Scientist: An arginine stands out from a helix of our target, a helix-turn-helix domain protein from Planctomycetia, and the starting nanobody surrounds it with both hydrophobic and polar side chains.

The target sequence is: MSATVSTTSRILTEDVLTLQDARRELAKATGRRPDKSTCYRWCLKGVGGTKLEHIRLGDRILTSRQALTRFIEARTAKS

The starting nanobody is: EVKLVESGGGLVQPGGSLRLSCAASGFTFGISLTGWYRQTPGKQRDLVADILDDGNIRYGDSVKGRFTISRDNTKNTVYLQMNSLKPEDTAVYYCARYVLVRNGTEEYWGQGTQVTVSS

This is the structural model for those sequences.
Amino acid sequence: MSATVSTTSRILTEDVLTLQDARRELAKATGRRPDKSTCYRWCLKGVGGTKLEHIRLGDRILTSRQALTRFIEARTAKS
Amino acid sequence: EVKLVESGGGLVQPGGSLRLSCAASGFTFGISLTGWYRQTPGKQRDLVADILDDGNIRYGDSVKGRFTISRDNTKNTVYLQMNSLKPEDTAVYYCARYVLVRNGTEEYWGQGTQVTVSS
């Protein structure tokens, strides 16, 4: 069986974003900026069983452009 | 280590009220989301209400206007006031807390408390 890639390894090999960066990118792409509480819920519990992949570094939360894309695609496929 | 203990469940008549409590023991650092979920046999756990550390609250559609979630930070306790109870509110109610940790999230669940709404 192949080894499981950790979330830390995946995020760190991608285009890393802070949650603040992710919110700005969504605002540019969609015209609406998700509020901070929405993003925390995406990380903590997710939507429809899909969580936004992330890591925590101190009091900061990091995700990635690719993780954000995967999250959006998973939500679209289920809607 | 965090432990969650629910209390306040029971049998109540339609139209009645109950107040659930979720007391947390232990301490967690970081952003957390605490909430109430309910489950009937053979179904997924459904969101009833949750609350973030900053006070932001979310309710499930079927309970809006009837249930109120609140938190007492000095007692590390989250409450669910359930009013105008209906038979379809019958379920096991679980308290859960999600905590952001270094690599992902940790989930903590209580044992569940039965709420039965019946004549």
């Amino acid at each position: 069986m192949s080894a499981t890639v950790s979330t830390t390894s995946r995020i760190l090999t991608e285009d890393v974003l802070t949650l603040q960066d992710a919110r700005r990118e969504l605002a540019k792409a969609t015209g609406r900026r998700p509020d901070k509480s929405t993003c925390y819920r995406w990380c903590l519990k997710g939507v429809g069983g899909t969580k936004l992949e992330h890591i925590r570094l101190g009091d900061r939360i990091l995700t990635s452009r690719q993780a954000l894309t995967r999250f959006i695609e998973a939500r679209t496929a289920k809607s | 280590e965090v432990k969650l203990v629910e209390s306040g469940g029971g049998l109540v008549q339609p139209g009645g009220s109950l107040r659930l409590s979720c007391a947390a023991s232990g301490f967690t650092f970081g952003i957390s989301l605490t909430g109430w979920y309910r489950q009937t046999p053979g179904k997924q756990r459904d969101l009833v209400a949750d609350i973030l550390d900053d006070g932001n609250i979310r309710y499930g559609d079927s309970v809006k206007g009837r249930f109120t979630i609140s938190r007492d930070n000095t007692k590390n306790t989250v409450y669910l006031q359930m009013n105008s109870l209906k038979p379809e509110d019958t379920a096991v109610y679980y308290c859960a807390r999600y905590v952001l940790v270094r690599n992902g999230t940790e989930e903590y669940w209580g044992q569940g408390t039965q709420v039965t709404v019946s004549s």

How are its variants judged?

Colleague: Every structure and outcome comes from a computer prediction of the complex, with nothing measured in a lab. Each design is made from the best so far, the incumbent, and replaces it only by ranking higher. Numbering runs sequentially along each chain and follows no antibody scheme.

Scientist: Take I to P at position 31 in CDR1 and L to N at position 52 in CDR2. The isoleucine rests on target Y40 and I61, the leucine on target S37, Y40 and that arginine, R41. Is it true that predicted binding is unaffected?

Colleague: No, it drops sharply, and the nanobody has no reliable placement. Proline restricts the backbone and asparagine is polar, so the pair probably spoils the hydrophobic cover around target Y40.

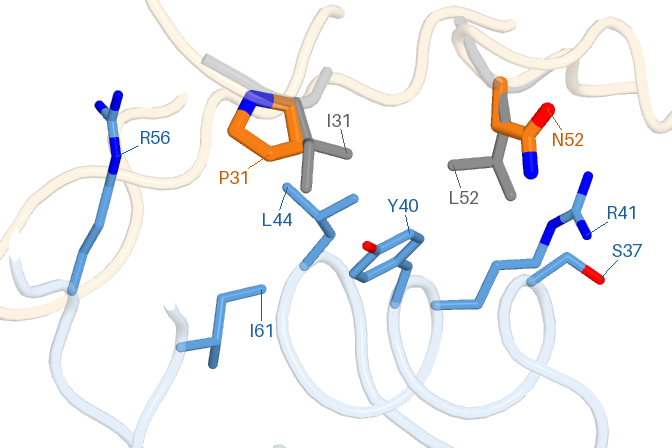
Binder P31 and N52 on the incumbent's pose near target Y40, R41 and I61, with old side chains gray, new ones orange and target residues blue. In every panel, a dashed line is a polar contact in that particular model; some don't hold up in repeat predictions, and the text doesn't count them.

Scientist: Binder L33 in CDR1 lies against target R41 and L44, and G104 in CDR3 makes a backbone hydrogen bond to target H54. Would L to Q at position 33 with G to Y at position 104 be expected to raise or lower binding?

Colleague: Lower it, by a lot. The pose is uncertain, but glutamine may suit that greasy spot poorly, and tyrosine may crowd the loop.

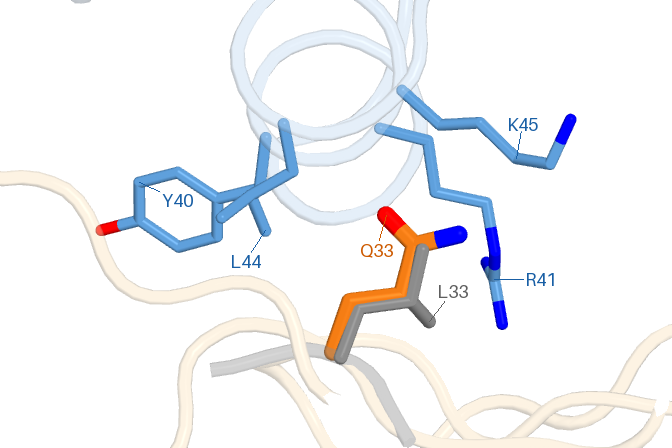
Binder Q33 overlaid on the incumbent's pose, beside target R41 and L44.

Scientist: In CDR2, D50 forms a salt bridge with target R41, and N56 hydrogen-bonds to target S37 and R41. Does D to Y at position 50 with N to S at position 56 improve predicted binding?

Colleague: No, it makes it far worse, with no dependable pose. Target R41 presumably misses its charge partner, and serine may be too short to replace asparagine's bonds.

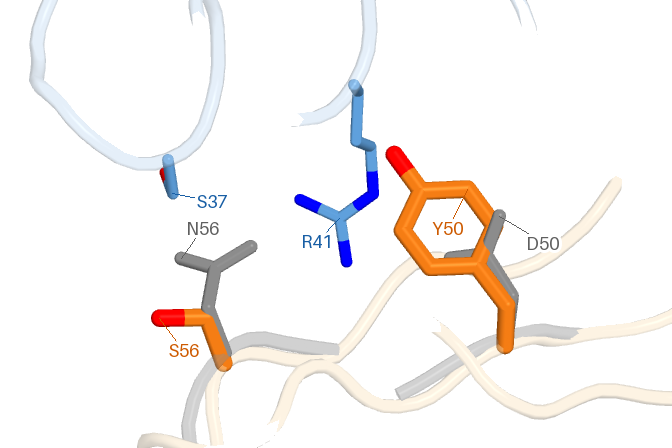
Binder Y50 and S56 on the incumbent's pose, with target S37 and R41.

Scientist: In CDR3, L100 nestles among target C43, L44, H54 and I61, while R102 pairs backbone to backbone with target R56. Do L to V at position 100 and R to I at position 102 leave modelled binding unaffected?

Colleague: Yes, essentially, so the incumbent stays. Valine touches target L44, R56 and I61, while isoleucine only grazes target I55 and R56. Leucine's full reach seems dispensable.

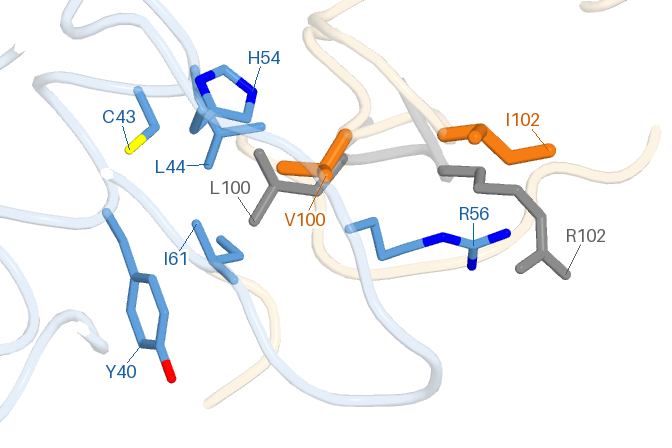
Binder V100 and I102 with target L44, H54, R56 and I61.

Scientist: Consider F to L at position 29 in CDR1 and N to P at position 56. The phenylalanine just brushes target R56, and the asparagine bonds to target S37 and R41. Should predicted binding rise or fall?

Colleague: Fall, most likely. No trustworthy pose emerges, but proline has neither asparagine's amide nor a backbone NH, so it could disrupt the bonds around target R41.

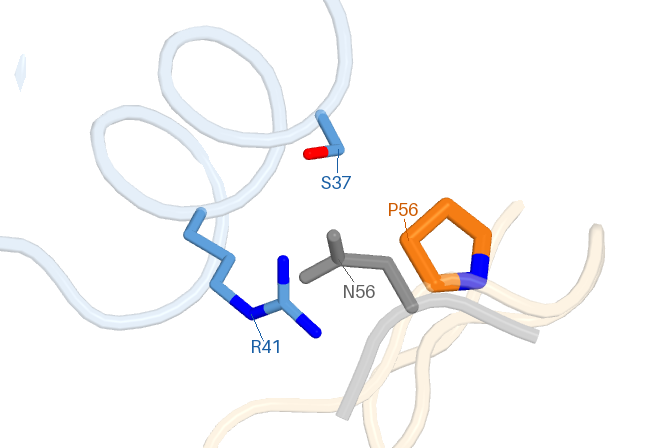
Binder N to P at position 56, with target S37 and R41.

Scientist: Binder L52 covers target S37, Y40 and R41, and binder L100 meets target C43, L44, H54 and I61. Does L to F at position 52 with L to I at position 100 improve computed binding?

Colleague: No, it makes it worse, and the pose is doubtful. Both mutations stay hydrophobic, so shape is the likelier problem.

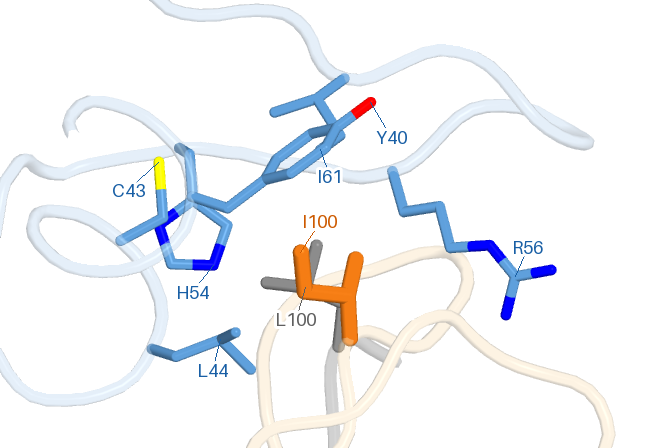
Binder I100 on the incumbent's pose, among target C43, L44, H54 and I61.

Scientist: F to Y at position 29 and D to W at position 50 replace the residues that brush target R56 and form the salt bridge to target R41. Would predicted binding be unchanged?

Colleague: No, it drops steeply, and the placement is unclear. Both designs that swap this aspartate for an aromatic fare badly, suggesting the charge matters, though neither changes it alone.

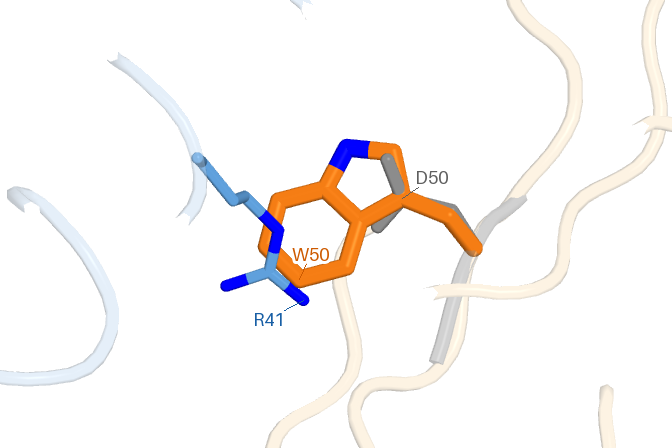
Binder W50 overlaid on the incumbent's pose, beside target R41.

Scientist: G30 in CDR1 skims target R56, and D54 in CDR2 has no lasting target contact. Would G to W at position 30 with D to S at position 54 raise or lower modelled binding?

Colleague: Neither; it is about the same, so they aren't kept. Tryptophan lies against target R56 and D59, and binder I31 picks up target L44 as binder L100 loses it. The added contact brings no evident benefit.

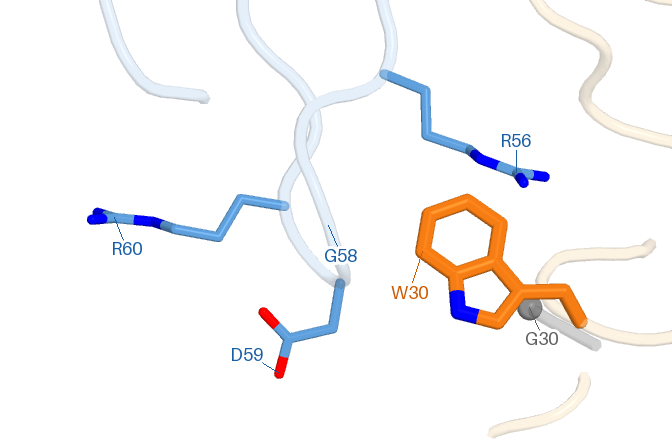
Binder G to W at position 30, with target R56 and D59.

Scientist: Take F to W at position 29, at the edge of target R56, and T to I at position 105 in CDR3, where threonine touches target L44 and hydrogen-bonds to target K51. Does predicted binding improve?

Colleague: No, it worsens, with no settled pose. Isoleucine lacks the hydroxyl for that bond, which may matter, though the bulkier tryptophan could also be responsible.

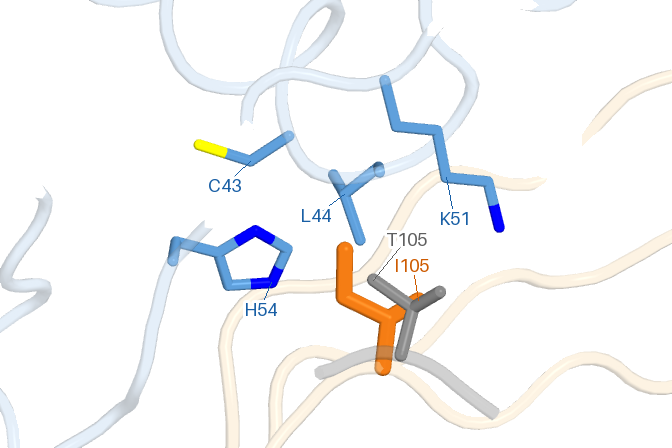
Binder I105 on the incumbent's pose, near target L44, K51 and H54.

Scientist: What about L to I at position 100 with G to Y at position 104? Both old residues contact target H54, the glycine through its backbone. Is computed binding unaffected?

Colleague: No, it drops, and the placement is unreliable. Branching near the backbone or losing glycine's flexibility might distort CDR3. Each mutation also appears in an earlier losing design, but never alone.

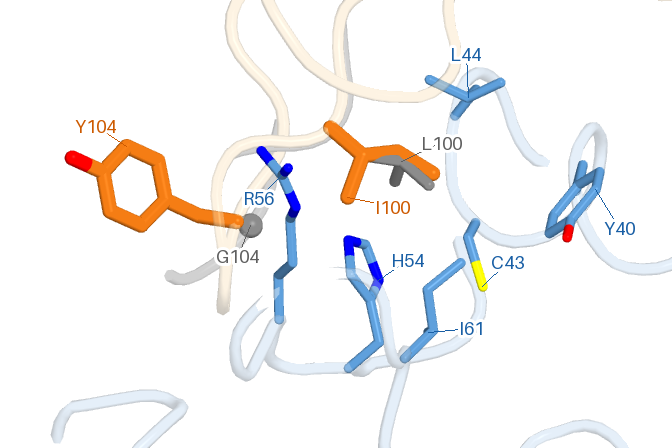
Binder I100 and Y104 on the incumbent's pose, with target L44, H54 and I61.

Scientist: Binder L33 touches target R41 and L44, and Y98 in CDR3 lies along target L44 and K45. Would L to F at position 33 with Y to L at position 98 be expected to raise or lower binding?

Colleague: Lower it, most likely. There is no firm pose to read, but trading the ring's place with leucine's may spoil the fit around target L44.

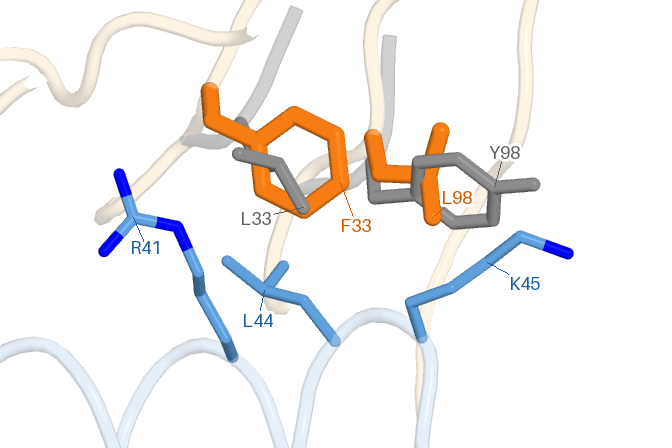
Binder F33 and L98 with target R41, L44 and K45.

Scientist: Does L to F at position 52 with R to Y at position 102 improve modelled binding? The leucine rests on target S37, Y40 and R41, and the arginine's backbone bonds to target R56.

Colleague: No, it makes it worse, leaving the pose uncertain. Both designs with phenylalanine at position 52 lose, hinting that a ring fits poorly against this helix.

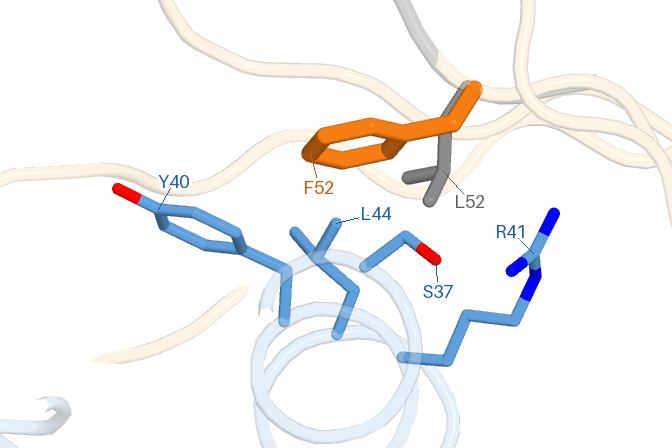
Binder L to F at position 52, with target S37, Y40 and R41.

Scientist: Consider L to A at position 100 and R to E at position 102. The leucine contacts target C43, L44, H54 and I61, and the arginine has that backbone bond. Is predicted binding unaffected?

Colleague: No, it rises greatly, and this design becomes the incumbent. Alanine makes a backbone hydrogen bond to target R56, and glutamate keeps the existing one. A smaller side chain may let CDR3 settle against the target strand, and a negative charge may suit the neighbourhood of target R56, but their contributions can't be separated.

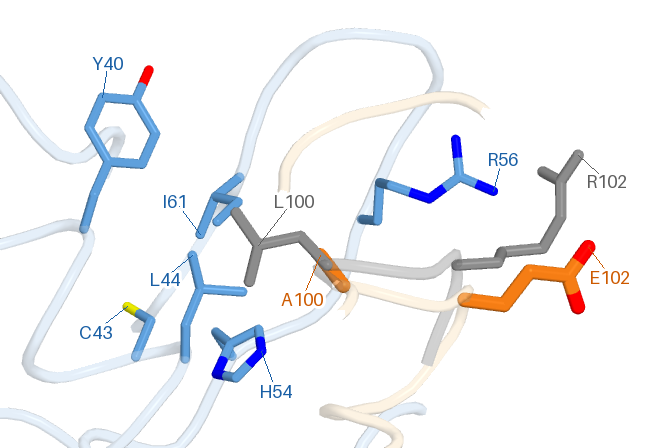
Binder A100 and E102 with target L44, H54, R56 and I61.

Scientist: Binder I31 now touches target Y40, R60 and I61, and E107 in CDR3 only grazes target K51. Would I to Y at position 31 with E to Y at position 107 raise or lower computed binding?

Colleague: Lower it sharply, with no credible pose. Tyrosine may be too bulky at position 31, and losing the negative charge near target K51 could add to that.

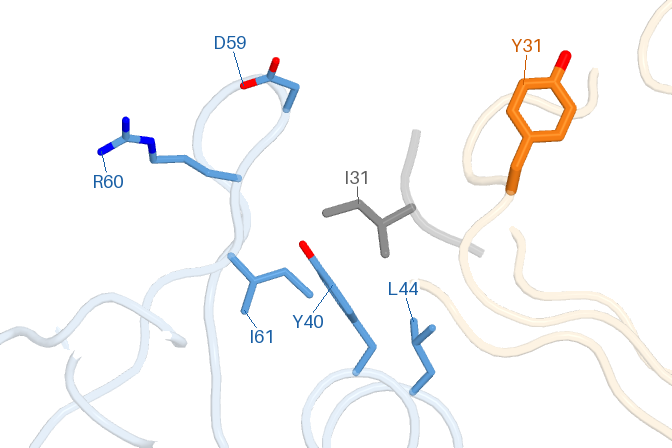
Binder Y31 on the incumbent's pose, near target Y40, R60 and I61.

Scientist: R58 in CDR2 lies against target R41 despite their like charges, and binder L52 covers target S37, Y40 and R41. Does L to W at position 52 with R to E at position 58 improve predicted binding?

Colleague: No, it is far worse, and the placement is doubtful. Glutamate looks complementary, but tryptophan may overcrowd the helix, or the binder's arginine may provide useful packing.

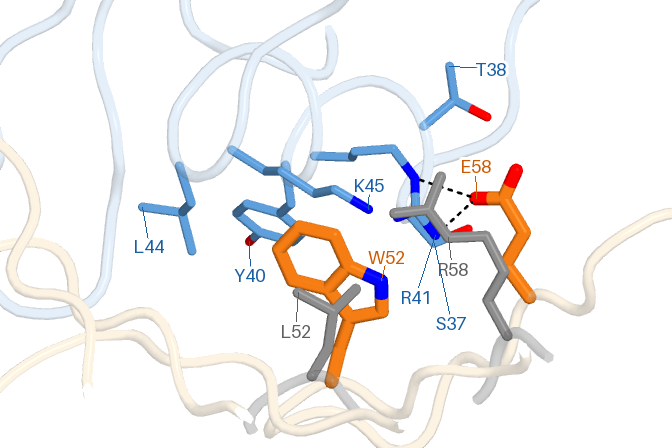
Binder W52 and E58 with target S37, Y40 and R41.

Scientist: S32 in CDR1 skims target L44, and N103 in CDR3 lightly brushes target T7, T8, H54 and I55. Do S to G at position 32 and N to Y at position 103 leave modelled binding unaffected?

Colleague: No, it rises, and both join the incumbent. Tyrosine rests on target T8 and I55, and binder I31 gains target D59. The ring plausibly firms up a loose contact, though glycine, still only skimming target L44, may help CDR1 adjust.

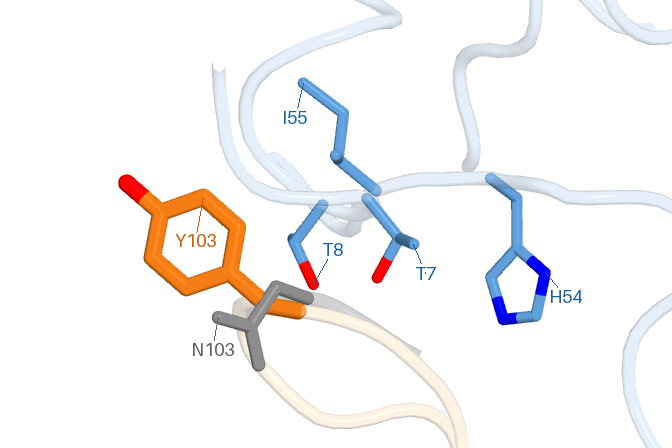
Binder N to Y at position 103, with target T8, H54 and I55.

Scientist: Binder I31 meets target Y40, R56, D59, R60 and I61, and binder R58 still flanks target R41. Should I to Y at position 31 with R to D at position 58 raise or lower predicted binding?

Colleague: Lower it, most likely. Tyrosine loses target R56 and R60, aspartate hardly reaches target R41, and binder L33 slips off target L44. Binder Y37 and D50 gain bonds to target K45, and binder E107 a salt bridge to target K51, but these apparently don't repay the lost packing.

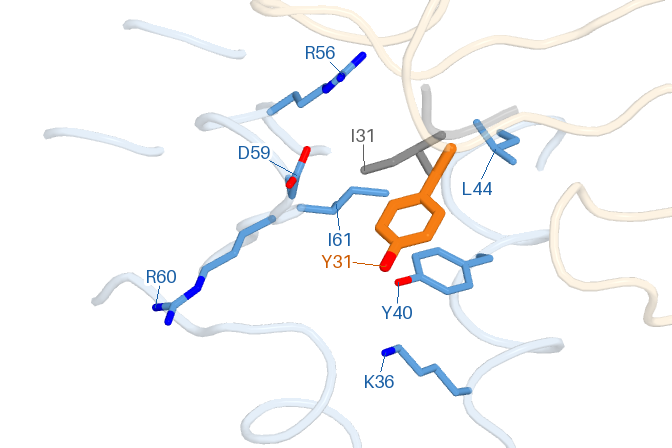
Binder I to Y at position 31, with target Y40, R56, D59, R60 and I61.

Scientist: Binder A100 touches and hydrogen-bonds to target R56, and binder Y103 rests on target T8 and I55. Does A to L at position 100 with Y to S at position 103 improve computed binding?

Colleague: No, it makes it worse. Leucine keeps the backbone bond and reaches target L44, H54 and I61, but serine only grazes target T7, T8 and H54, and binder I31 loses target R60. So that bond doesn't require alanine, and the missing ring may explain part of the drop.

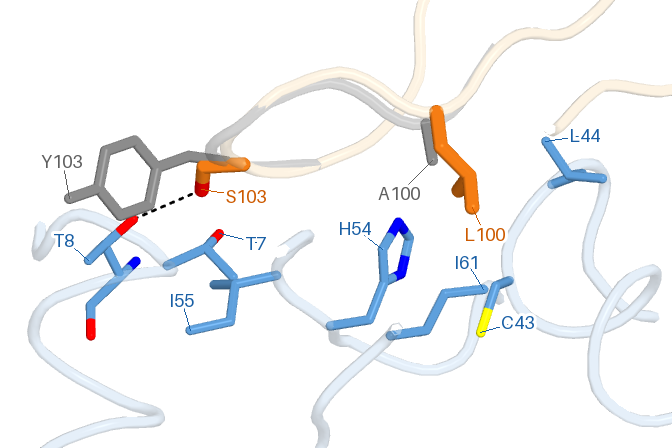
Binder L100 and S103 with target T8, L44, H54, I55 and I61.

Scientist: Which design ranks best overall?

Colleague: The one with S to G at position 32, L to A at position 100, R to E at position 102 and N to Y at position 103. It ranks far above the start, and its predicted interface is moderately confident.

Its sequence is: EVKLVESGGGLVQPGGSLRLSCAASGFTFGIGLTGWYRQTPGKQRDLVADILDDGNIRYGDSVKGRFTISRDNTKNTVYLQMNSLKPEDTAVYYCARYVAVEYGTEEYWGQGTQVTVSS

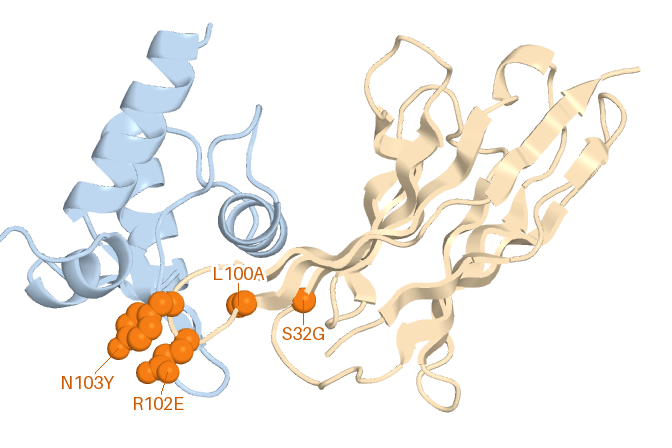
The final complex, target pale blue and binder pale orange, with side chains that differ from the start as orange spheres.

Scientist: What does this target want from a binder?

Colleague: The mutations come in pairs, so single-position preferences are inferences. Around target R41, the predictions favor an acidic binder D50, a hydrogen-bonding N56 and leucines at positions 33 and 52, with R58 retained despite its charge. They favor a compact hydrophobe like binder I31 against target Y40 and I61, and binder Y98 and T105 by target L44.

Along target H54 to R56, they favor backbone hydrogen bonds from a CDR3 with a small residue at position 100, glutamate at 102 and glycine at 104, plus an aromatic at 103 to cover target T8 and I55. They disfavor rings at binder positions 31, 33, 50, 52 and 104, proline at 31 or 56, and polar replacements for the leucines on the target helix.